# Designing a minibinder against a Bacteroidota peptidase C-terminal domain protein

How can a small protein grip a surface that mixes exposed backbone, acidic side chains, hydrophobic patches and polar loops? Each group it buries must find a partner that repays the loss of water. Here a 74-residue minibinder faces such a site on a Bacteroidota protein containing an archaeal/bacterial peptidase C-terminal domain.

Target: MLKNSFNLSITLLLLLGGLWSCEEVTDCLNGNYQNLEVVENTYTGRIEVTSRESDPGGDFYGNGDSGTYSFAWVNSHPTADVNFDITTPTGSVQMIIKDCQGVEVLNQTRSAGGNDTFSGVTRRGSAGTWLVSLIFTDFDGDGSYSLSPGD

Starting binder: GEFLVKTPKGKVLKVAKTRKEALKFTKEQDKIQAKVDKEMEEVYKKGLLPDGTPATKEAQMRYAARLRKAARAQ

A model of the two together, with the target as the first chain:
């Protein structure tokens, strides 16, 4: 059925939400597709992404490494529960999460020292394919992250 | 996915395993948009939909969206 294969979660929402116009309105895959960008992994260190279809997470490592690693995550809920933590003598890791419409729902940075752990809930966004980005700056240690659908 | 194709606002449209696949997708979307823009140029110029009815701003937007949706369904 058409190019939009998001119907597993959104079809359930459509059954609850009144259905006669839903495919015309708020389709996260429907819009102007001009000036498309290709996002590359520029992070020179190592990062694991264990699952994109449920609760993604993994470990990451750096030896003075920098760059950005982004991945897509299909989130069936309007929020996410987020945990990430680092152990590093220098540098930082920033996590930015955007919902399926490109709305920023999380922007948290952790760095060497006492500001090394985040546990919390994102701002409310639209369910669908979310963009998760980890931005590393001179990261010289290890850490881990996990995401799960929230409320 | 190794390569994400996204809009400037951050909406993810495709996850590809290679840069070549990601770029192919962007080129395909550019072609679709060029076809839609070309067809809409006459609508904008005449102020009429193809069936001859007056094209209000809302009607033009709906028609363009319908063309994009149809082209992507191919």
């Amino acid at each position: 059925m058409l190019k939009n294969s998001f119907n597993l979660s959104i079809t359930l929402l459509l059954l609850l939400g009144g259905l006669w116009s839903c495919e015309e309105v708020t389709d996260c895959l429907n819009g102007n597709y001009q000036n498309l960008e290709v996002v590359e992994n520029t992070y020179t260190g190592r990062i694991e992404v264990t699952s994109r279809e449920s609760d993604p997470g993994g470990d990451f490592y750096g030896n003075g490494d920098s760059g950005t690693y982004s991945f897509a995550w299909v989130n069936s809920h309007p929020t996410a529960d987020v945990n990430f933590d680092i152990t590093t003598p220098t540098g930082s890791v920033q996590m930015i999460i955007k919902d399926c419409q490109g709305v920023e729902v999380l922007n948290q940075t952790r760095s060497a020292g006492g500001n090394d752990t985040f546990s919390g809930v994102t701002r409310r966004g639209s369910a669908g394919t979310w963009l998760v980005s980890l931005i590393f700056t001179d990261f010289d240690g290890d850490g881990s992250y996990s995401l799960s659908p929230g409320d | 996915g190794e390569f994400l194709v996204k809009t400037p606002k951050g909406k993810v449209l495709k996850v590809a395993k290679t840069r070549k696949e990601a770029l192919k997708f962007t080129k395909e979307q550019d072609k679709i948009q060029a076809k839609v823009d070309k067809e809409m140029e006459e609508v904008y110029k005449k102020g009429l939909l193809p069936d001859g009815t007056p094209a209000t701003k809302e009607a033009q937007m709906r028609y363009a969206a319908r063309l994009r949706k149809a082209a992507r369904a191919q």

All structures and outcomes here are model predictions, untested by experiment. Each variant is compared with the parent sequence, the best design up to that point.

## 1. Val5Tyr/Lys6Leu

What follows from changing adjacent residues in the binder's first strand?

Result: The pair is predicted to be severely damaging. In the parent, Val5 contacts target Leu36, while Lys6 makes a backbone hydrogen bond and a salt bridge with target Glu37. The variant has no reliable pose, so neither change can be singled out.

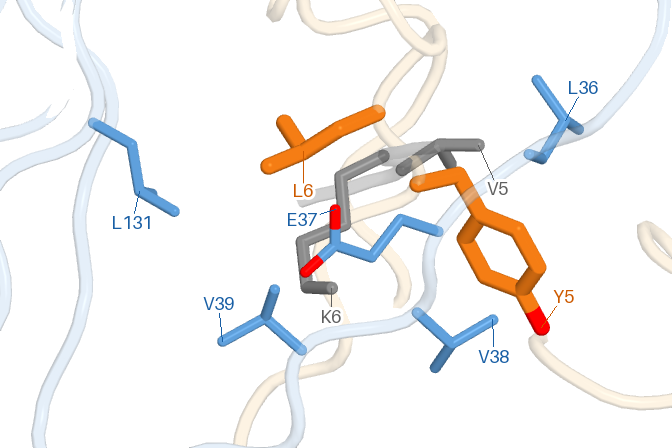
Val5Tyr/Lys6Leu near target Leu36, Glu37 and Val39, with old side chains gray, new ones orange and target residues blue. In every panel, a dashed line is a polar contact in that particular model; some don't hold up in repeat predictions, and the text doesn't count them.

## 2. Leu4Tyr/Lys6Pro

How does this strand respond to tyrosine and proline?

Result: Binding is predicted to weaken greatly, and no credible pose emerges. Binder Leu4 normally pairs its backbone with target Val39 and rests against target Ser70 and Phe71. Proline lacks an amide hydrogen and could disrupt strand pairing, although the tyrosine may also contribute.

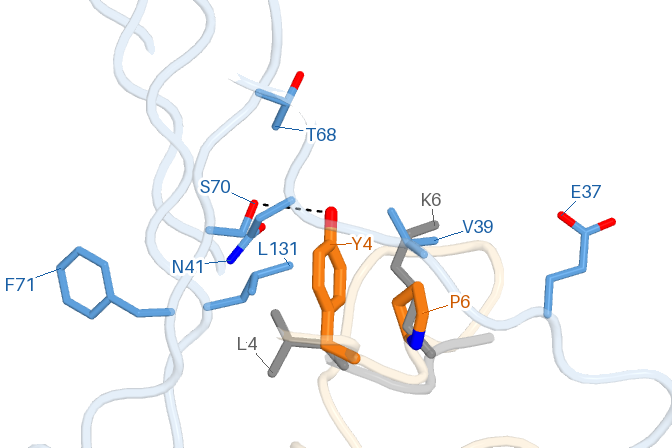
Leu4Tyr/Lys6Pro beside target Glu37, Val39, Ser70 and Phe71.

## 3. Lys6Ile

What happens when isoleucine alone replaces the lysine?

Result: The change is predicted to strengthen binding. Binder Ile6 gives up the salt bridge but keeps the backbone bond to target Glu37 and contact with target Val39. A strand-favoring, nonpolar residue plausibly suits this patch better than a charge. Ile6 is carried forward.

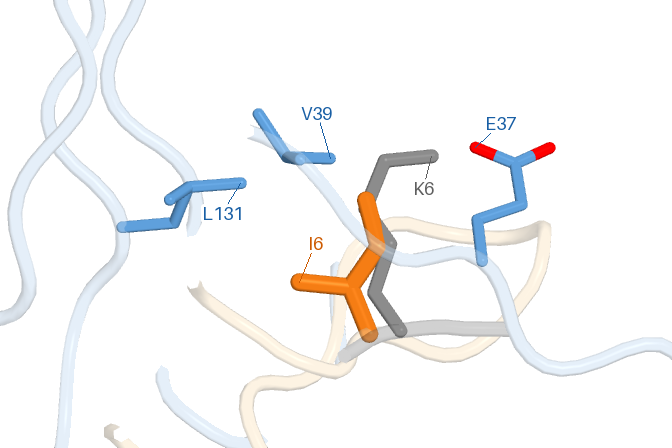
Lys6Ile with target Glu37, Val39 and Leu131.

## 4. Pro8Leu/Thr26Val/Arg66Pro

What do changes in a loop and both helices do together?

Result: They are predicted to be damaging. Binder Leu8 only grazes target Asn35, where proline sat snugly, while Val26 keeps the contact with target Leu36. The pose shifts, and binder Arg68 replaces Arg72 against target Tyr33. Binder position 66 has no lasting target contact, but proline there might distort the second helix.

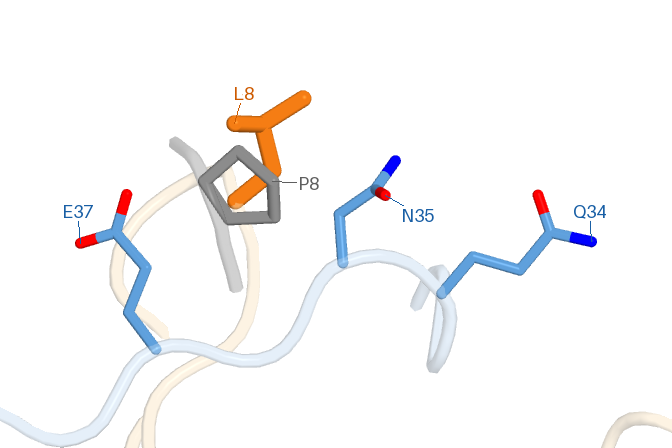
Pro8Leu near target Gln34, Asn35 and Glu37.

## 5. Val12Ile

How does an extra carbon in this binder loop fare?

Result: It is predicted to be severely damaging in this parent. Binder Val12 lies against target Thr129 and Leu131, whereas the isoleucine variant yields no trustworthy pose. The contacts do not explain so large an effect.

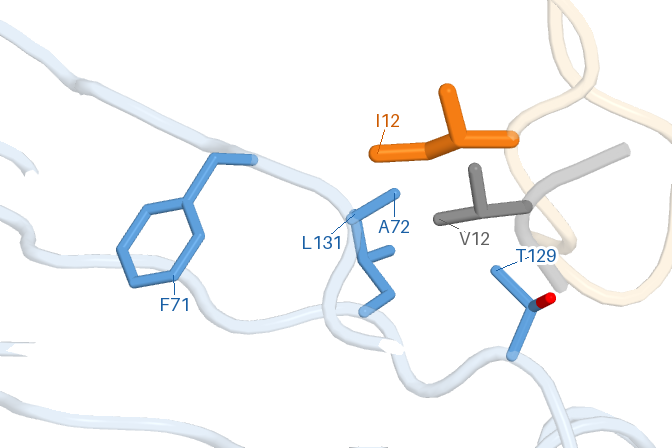
Val12Ile near target Ala72, Thr129 and Leu131.

## 6. Gly1Gln/Lys11Ser/Ala64Glu

What comes of changing the N-terminus, a loop and the second helix?

Result: The combination is predicted to be advantageous. Binder Lys11 hydrogen-bonded to target Tyr33 and the Cys28 backbone; Ser11 instead bonds to target Asn30 and the Cys100 backbone. The pose shifts, and binder Leu13 gains a backbone bond to target Val25. Binder Gln1 and Glu64 only brush the target. A short hydroxyl side chain may fit these polar loops well, but no change is isolated. All three enter the parent sequence.

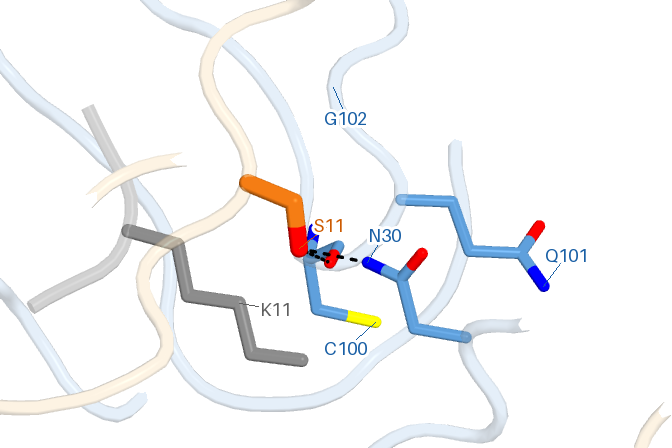
Lys11Ser among target Asn30, Cys100 and Gln101, with the old binder laid onto the new pose.

## 7. Phe3Tyr/Val12Ile/Arg19Tyr

What do two tyrosines and an isoleucine do to this parent?

Result: They are predicted to be tolerated, without gain, so the parent stays. Binder Tyr3 keeps its contacts with target Val38 and Glu40, and Ile12 additionally reaches target Ala72. In the first helix, Tyr19 trades the salt bridge to target Glu40 for packing against that residue and target Val38.

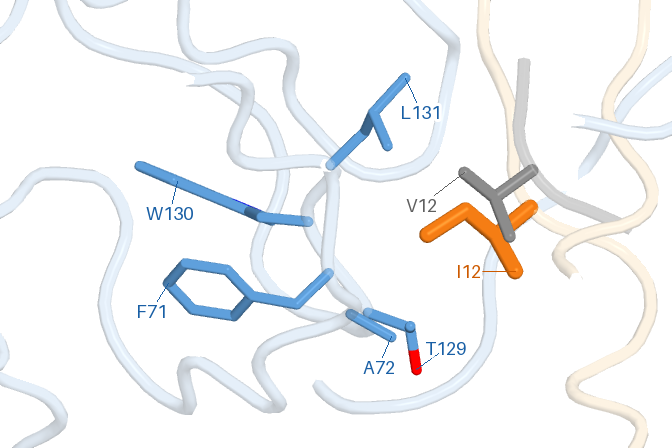
Val12Ile near target Ala72, Thr129 and Leu131, with the old binder laid onto the new pose.

## 8. Phe3Tyr

Does the added hydroxyl matter by itself?

Result: Predicted binding is essentially unchanged. Either ring at binder position 3 covers target Val38 and Glu40, suggesting that the ring supplies the useful contact.

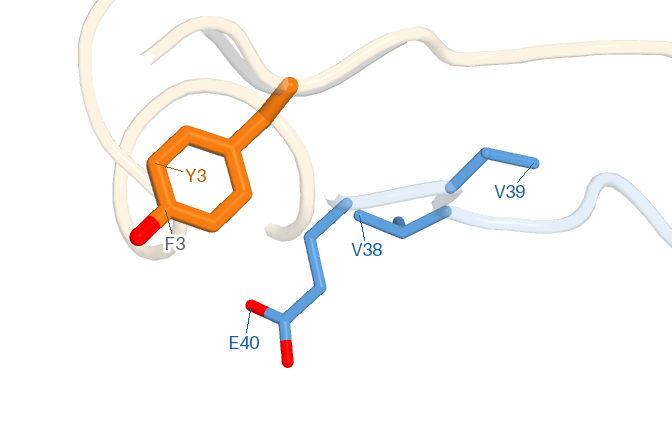
Phe3Tyr beside target Val38, Val39 and Glu40.

## 9. Val12Ile

How does this change behave alone in the current parent?

Result: Here it is predicted to be tolerated, with no benefit. Binder Ile12 adds target Ala72 to its neighbors, while binder Ile6 loses contact with target Leu131. The contrast with variant 5 suggests that the effect depends on the surrounding sequence and pose.

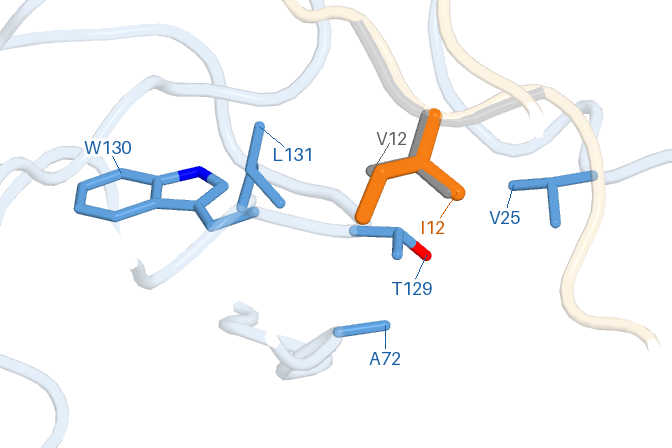
Val12Ile with target Ala72, Thr129 and Leu131.

## 10. Ala22Phe/Asp37Ser/Arg68His

What is the effect of three changes across the helices?

Result: The set is predicted to weaken binding sharply. Binder Phe22 still meets target Val38, but Ser37 loses aspartate's hydrogen bond to target Gln34. Binder His68 stays against target Tyr33 without arginine's bond to the target Asn30 backbone. The pose moves, breaking the binder's Ser11 and Leu13 bonds to target Asn30 and Val25. Added bulk or shortened polar side chains could be responsible.

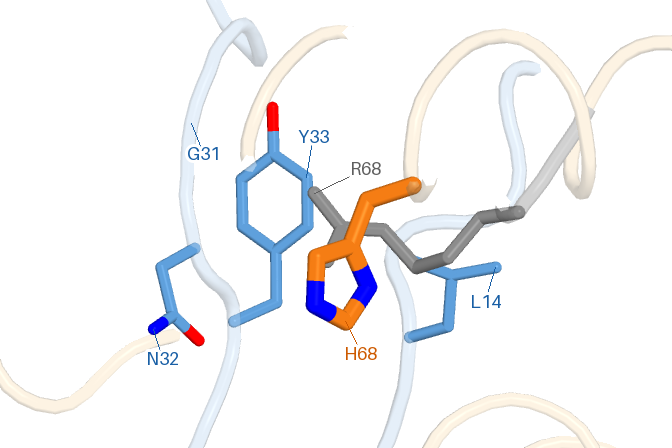
Arg68His near target Gly31, Asn32 and Tyr33, with the old binder laid onto the new pose.

## 11. Ile6Met/Lys9Glu/Leu23Ile

What follows from two hydrophobic swaps and a charge reversal?

Result: The predicted effect is neutral. Binder Met6 preserves strand pairing and contact with target Val39 and Leu131. Binder Glu9 keeps the backbone bond to target Lys98 and gains a hydrogen bond to target Asn32. These may offset the lost bond between binder Leu13 and target Val25. Binder position 23 loses only a glancing contact.

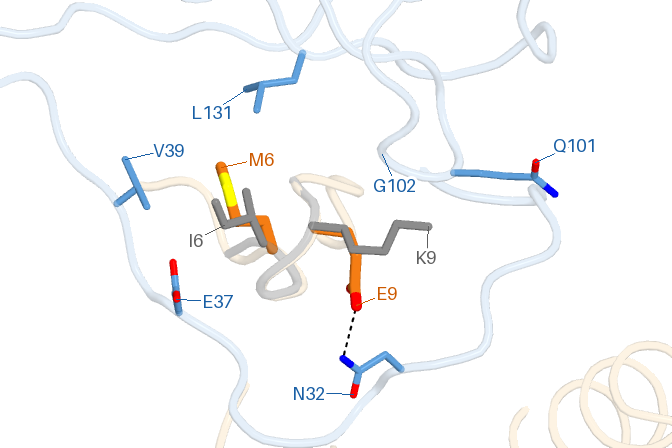
Ile6Met/Lys9Glu near target Asn32, Glu37, Val39 and Leu131.

## 12. Gln33His

How does histidine compare with glutamine in the first helix?

Result: Histidine is predicted to weaken binding. Binder Gln33 lies against target Tyr33 and Gln34, whereas His33 retains only the tyrosine. As the pose shifts, binder Ser11 exchanges target Asn30 for other partners, and binder Leu13 loses its bond to target Val25. Flexible glutamine may follow this loop better than a ring.

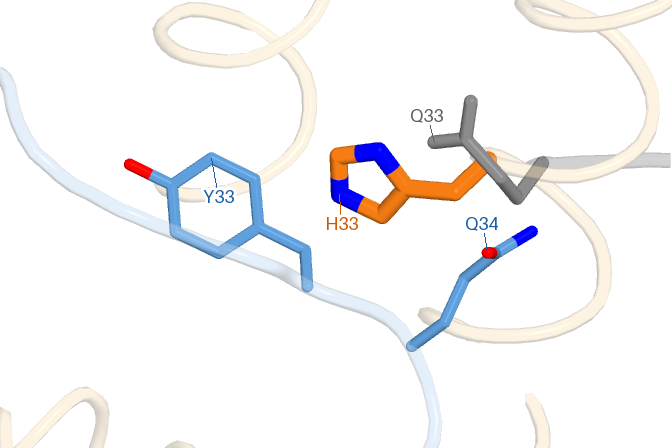
Gln33His beside target Tyr33 and Gln34, with the old binder laid onto the new pose.

## 13. Phe3Tyr/Val12Ile

What happens when these two changes are paired?

Result: The pair is predicted to be tolerated, with no advantage. Binder Ile12 again reaches target Ala72, and Ser11 gains bonds to the target backbone at Gln101 and Gly102, while binder Ile6 leaves target Leu131. Extra contacts need not improve a design.

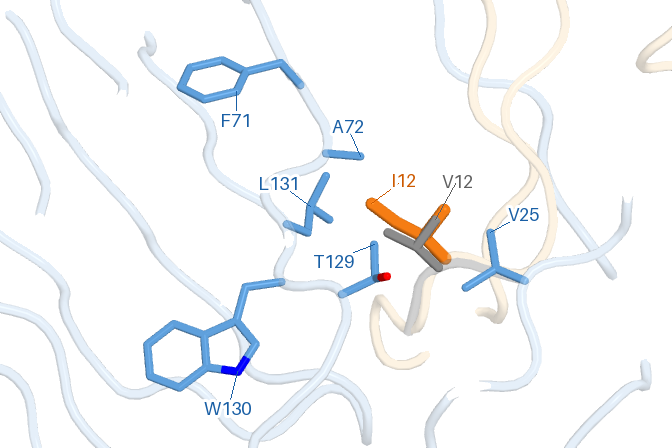
Val12Ile near target Phe71, Ala72, Thr129 and Leu131.

## 14. Arg19Lys

Does the type of positive charge matter here?

Result: Little difference in binding is predicted. Either residue at binder position 19 forms the salt bridge with target Glu40.

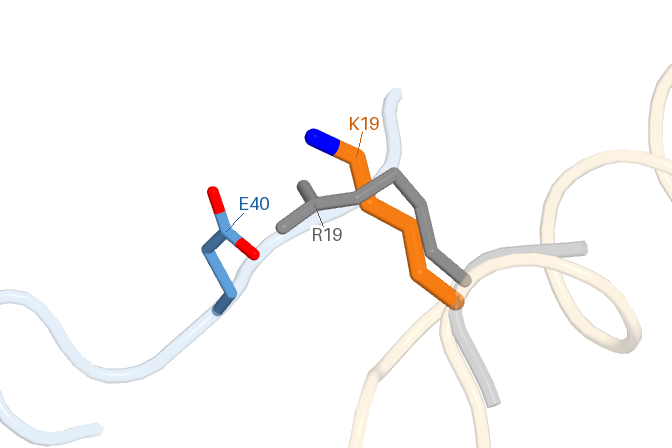
Arg19Lys opposite target Glu40.

## 15. Glu21Gln

What does removing a negative charge from the first helix do?

Result: The change is predicted to be neutral. Binder Glu21 merely skims target Ser21 and Cys22, and glutamine makes no lasting contact, so probably little is at stake.

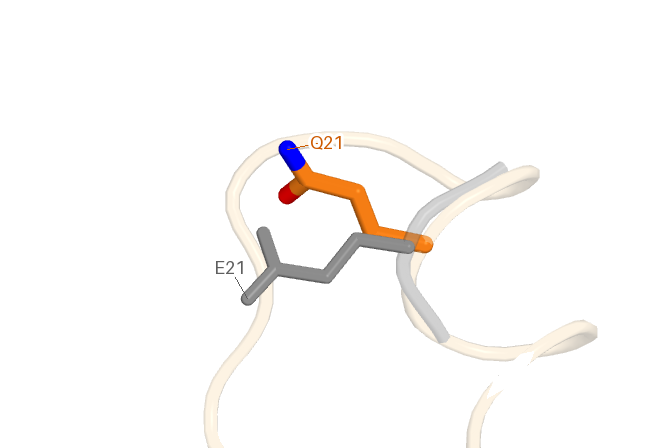
Glu21Gln, with the old binder laid onto the new pose and no target residue close enough to draw.

## 16. Lys9Arg/Glu58Gln

How do conservative changes in a loop and the second helix fare?

Result: Together they are predicted to be tolerated, without improvement. Binder Arg9 keeps the backbone bond to target Lys98 and contact with target Gly102. Binder position 58 remains at the fringe of target Leu29.

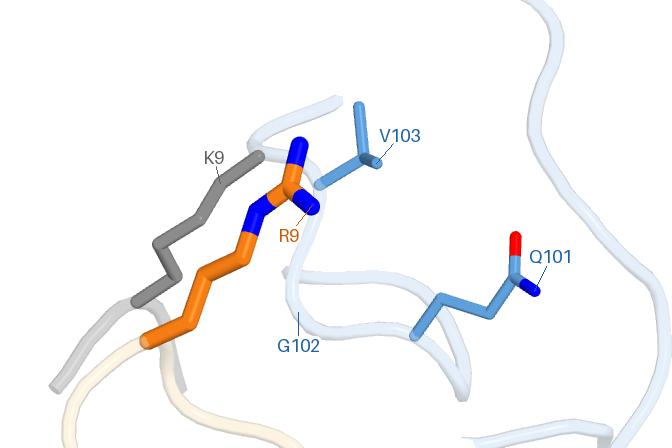
Lys9Arg near target Gln101, Gly102 and Val103.

## 17. Arg19Tyr/Asp30His

What do two aromatic residues do in the first helix?

Result: The pair is predicted to strengthen binding and is kept. Binder Tyr19 exchanges its salt bridge for contact with target Val38. Binder Asp30 had no stable partner, but His30 nestles against target Gln34 and Leu36 and hydrogen-bonds to their backbones. Comparing variants 7 and 13 suggests Tyr19 is neutral, which points toward histidine, although Asp30His is never tried alone.

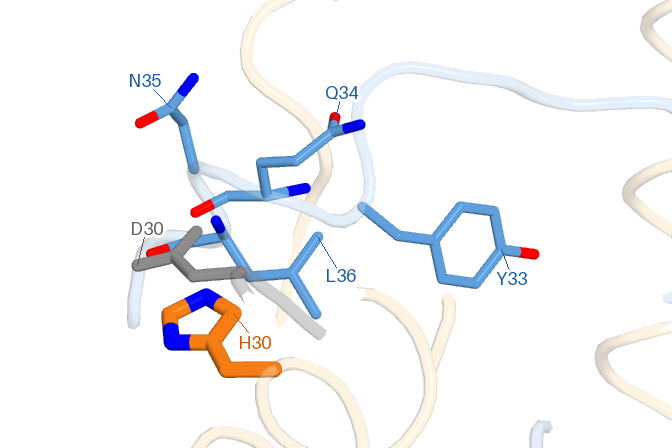
Asp30His beside target Tyr33, Gln34, Asn35 and Leu36.

## What the predictions favor

The best design carries Gly1Gln/Lys6Ile/Lys11Ser/Arg19Tyr/Asp30His/Ala64Glu. It is predicted to bind far better than the starting binder, with a confidently modelled interface.

Final binder: QEFLVITPKGSVLKVAKTYKEALKFTKEQHKIQAKVDKEMEEVYKKGLLPDGTPATKEAQMRYEARLRKAARAQ

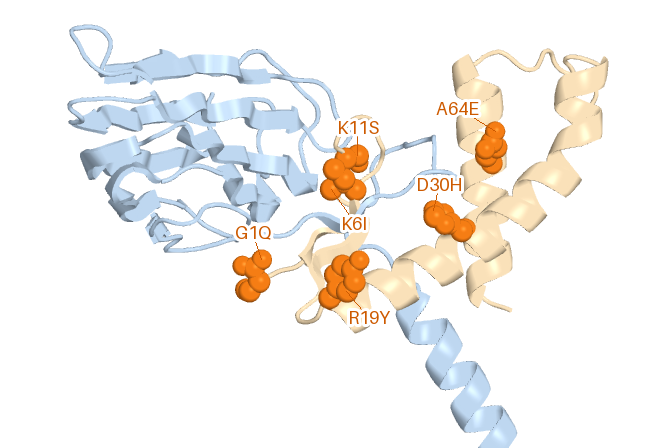
The final complex, with the target pale blue, the binder pale orange and side chains that differ from the start as orange spheres.

The predictions favor a binder strand whose positions 4 and 6 pair with the backbone of target Val39 and Glu37. Nonpolar side chains accompany this pairing: isoleucine or methionine at binder position 6, an aromatic ring at 3, and valine at 12, where isoleucine depends on context.

The target's loops appear to suit well-placed polar groups: binder Ser11 at target Asn30 and Cys100, binder His30 at the backbone of target Gln34 and Leu36, and binder Gln33, Asp37 and Arg68 around target Asn30, Tyr33 and Gln34. The salt bridges from binder positions 6 and 19 appear dispensable.

The predictions argue against histidine at binder position 33 and against disturbing the strand pairing. Proline at binder position 6 or 66 and bulky rings at 4, 5 or 22 also warrant caution, although each appears only alongside other changes.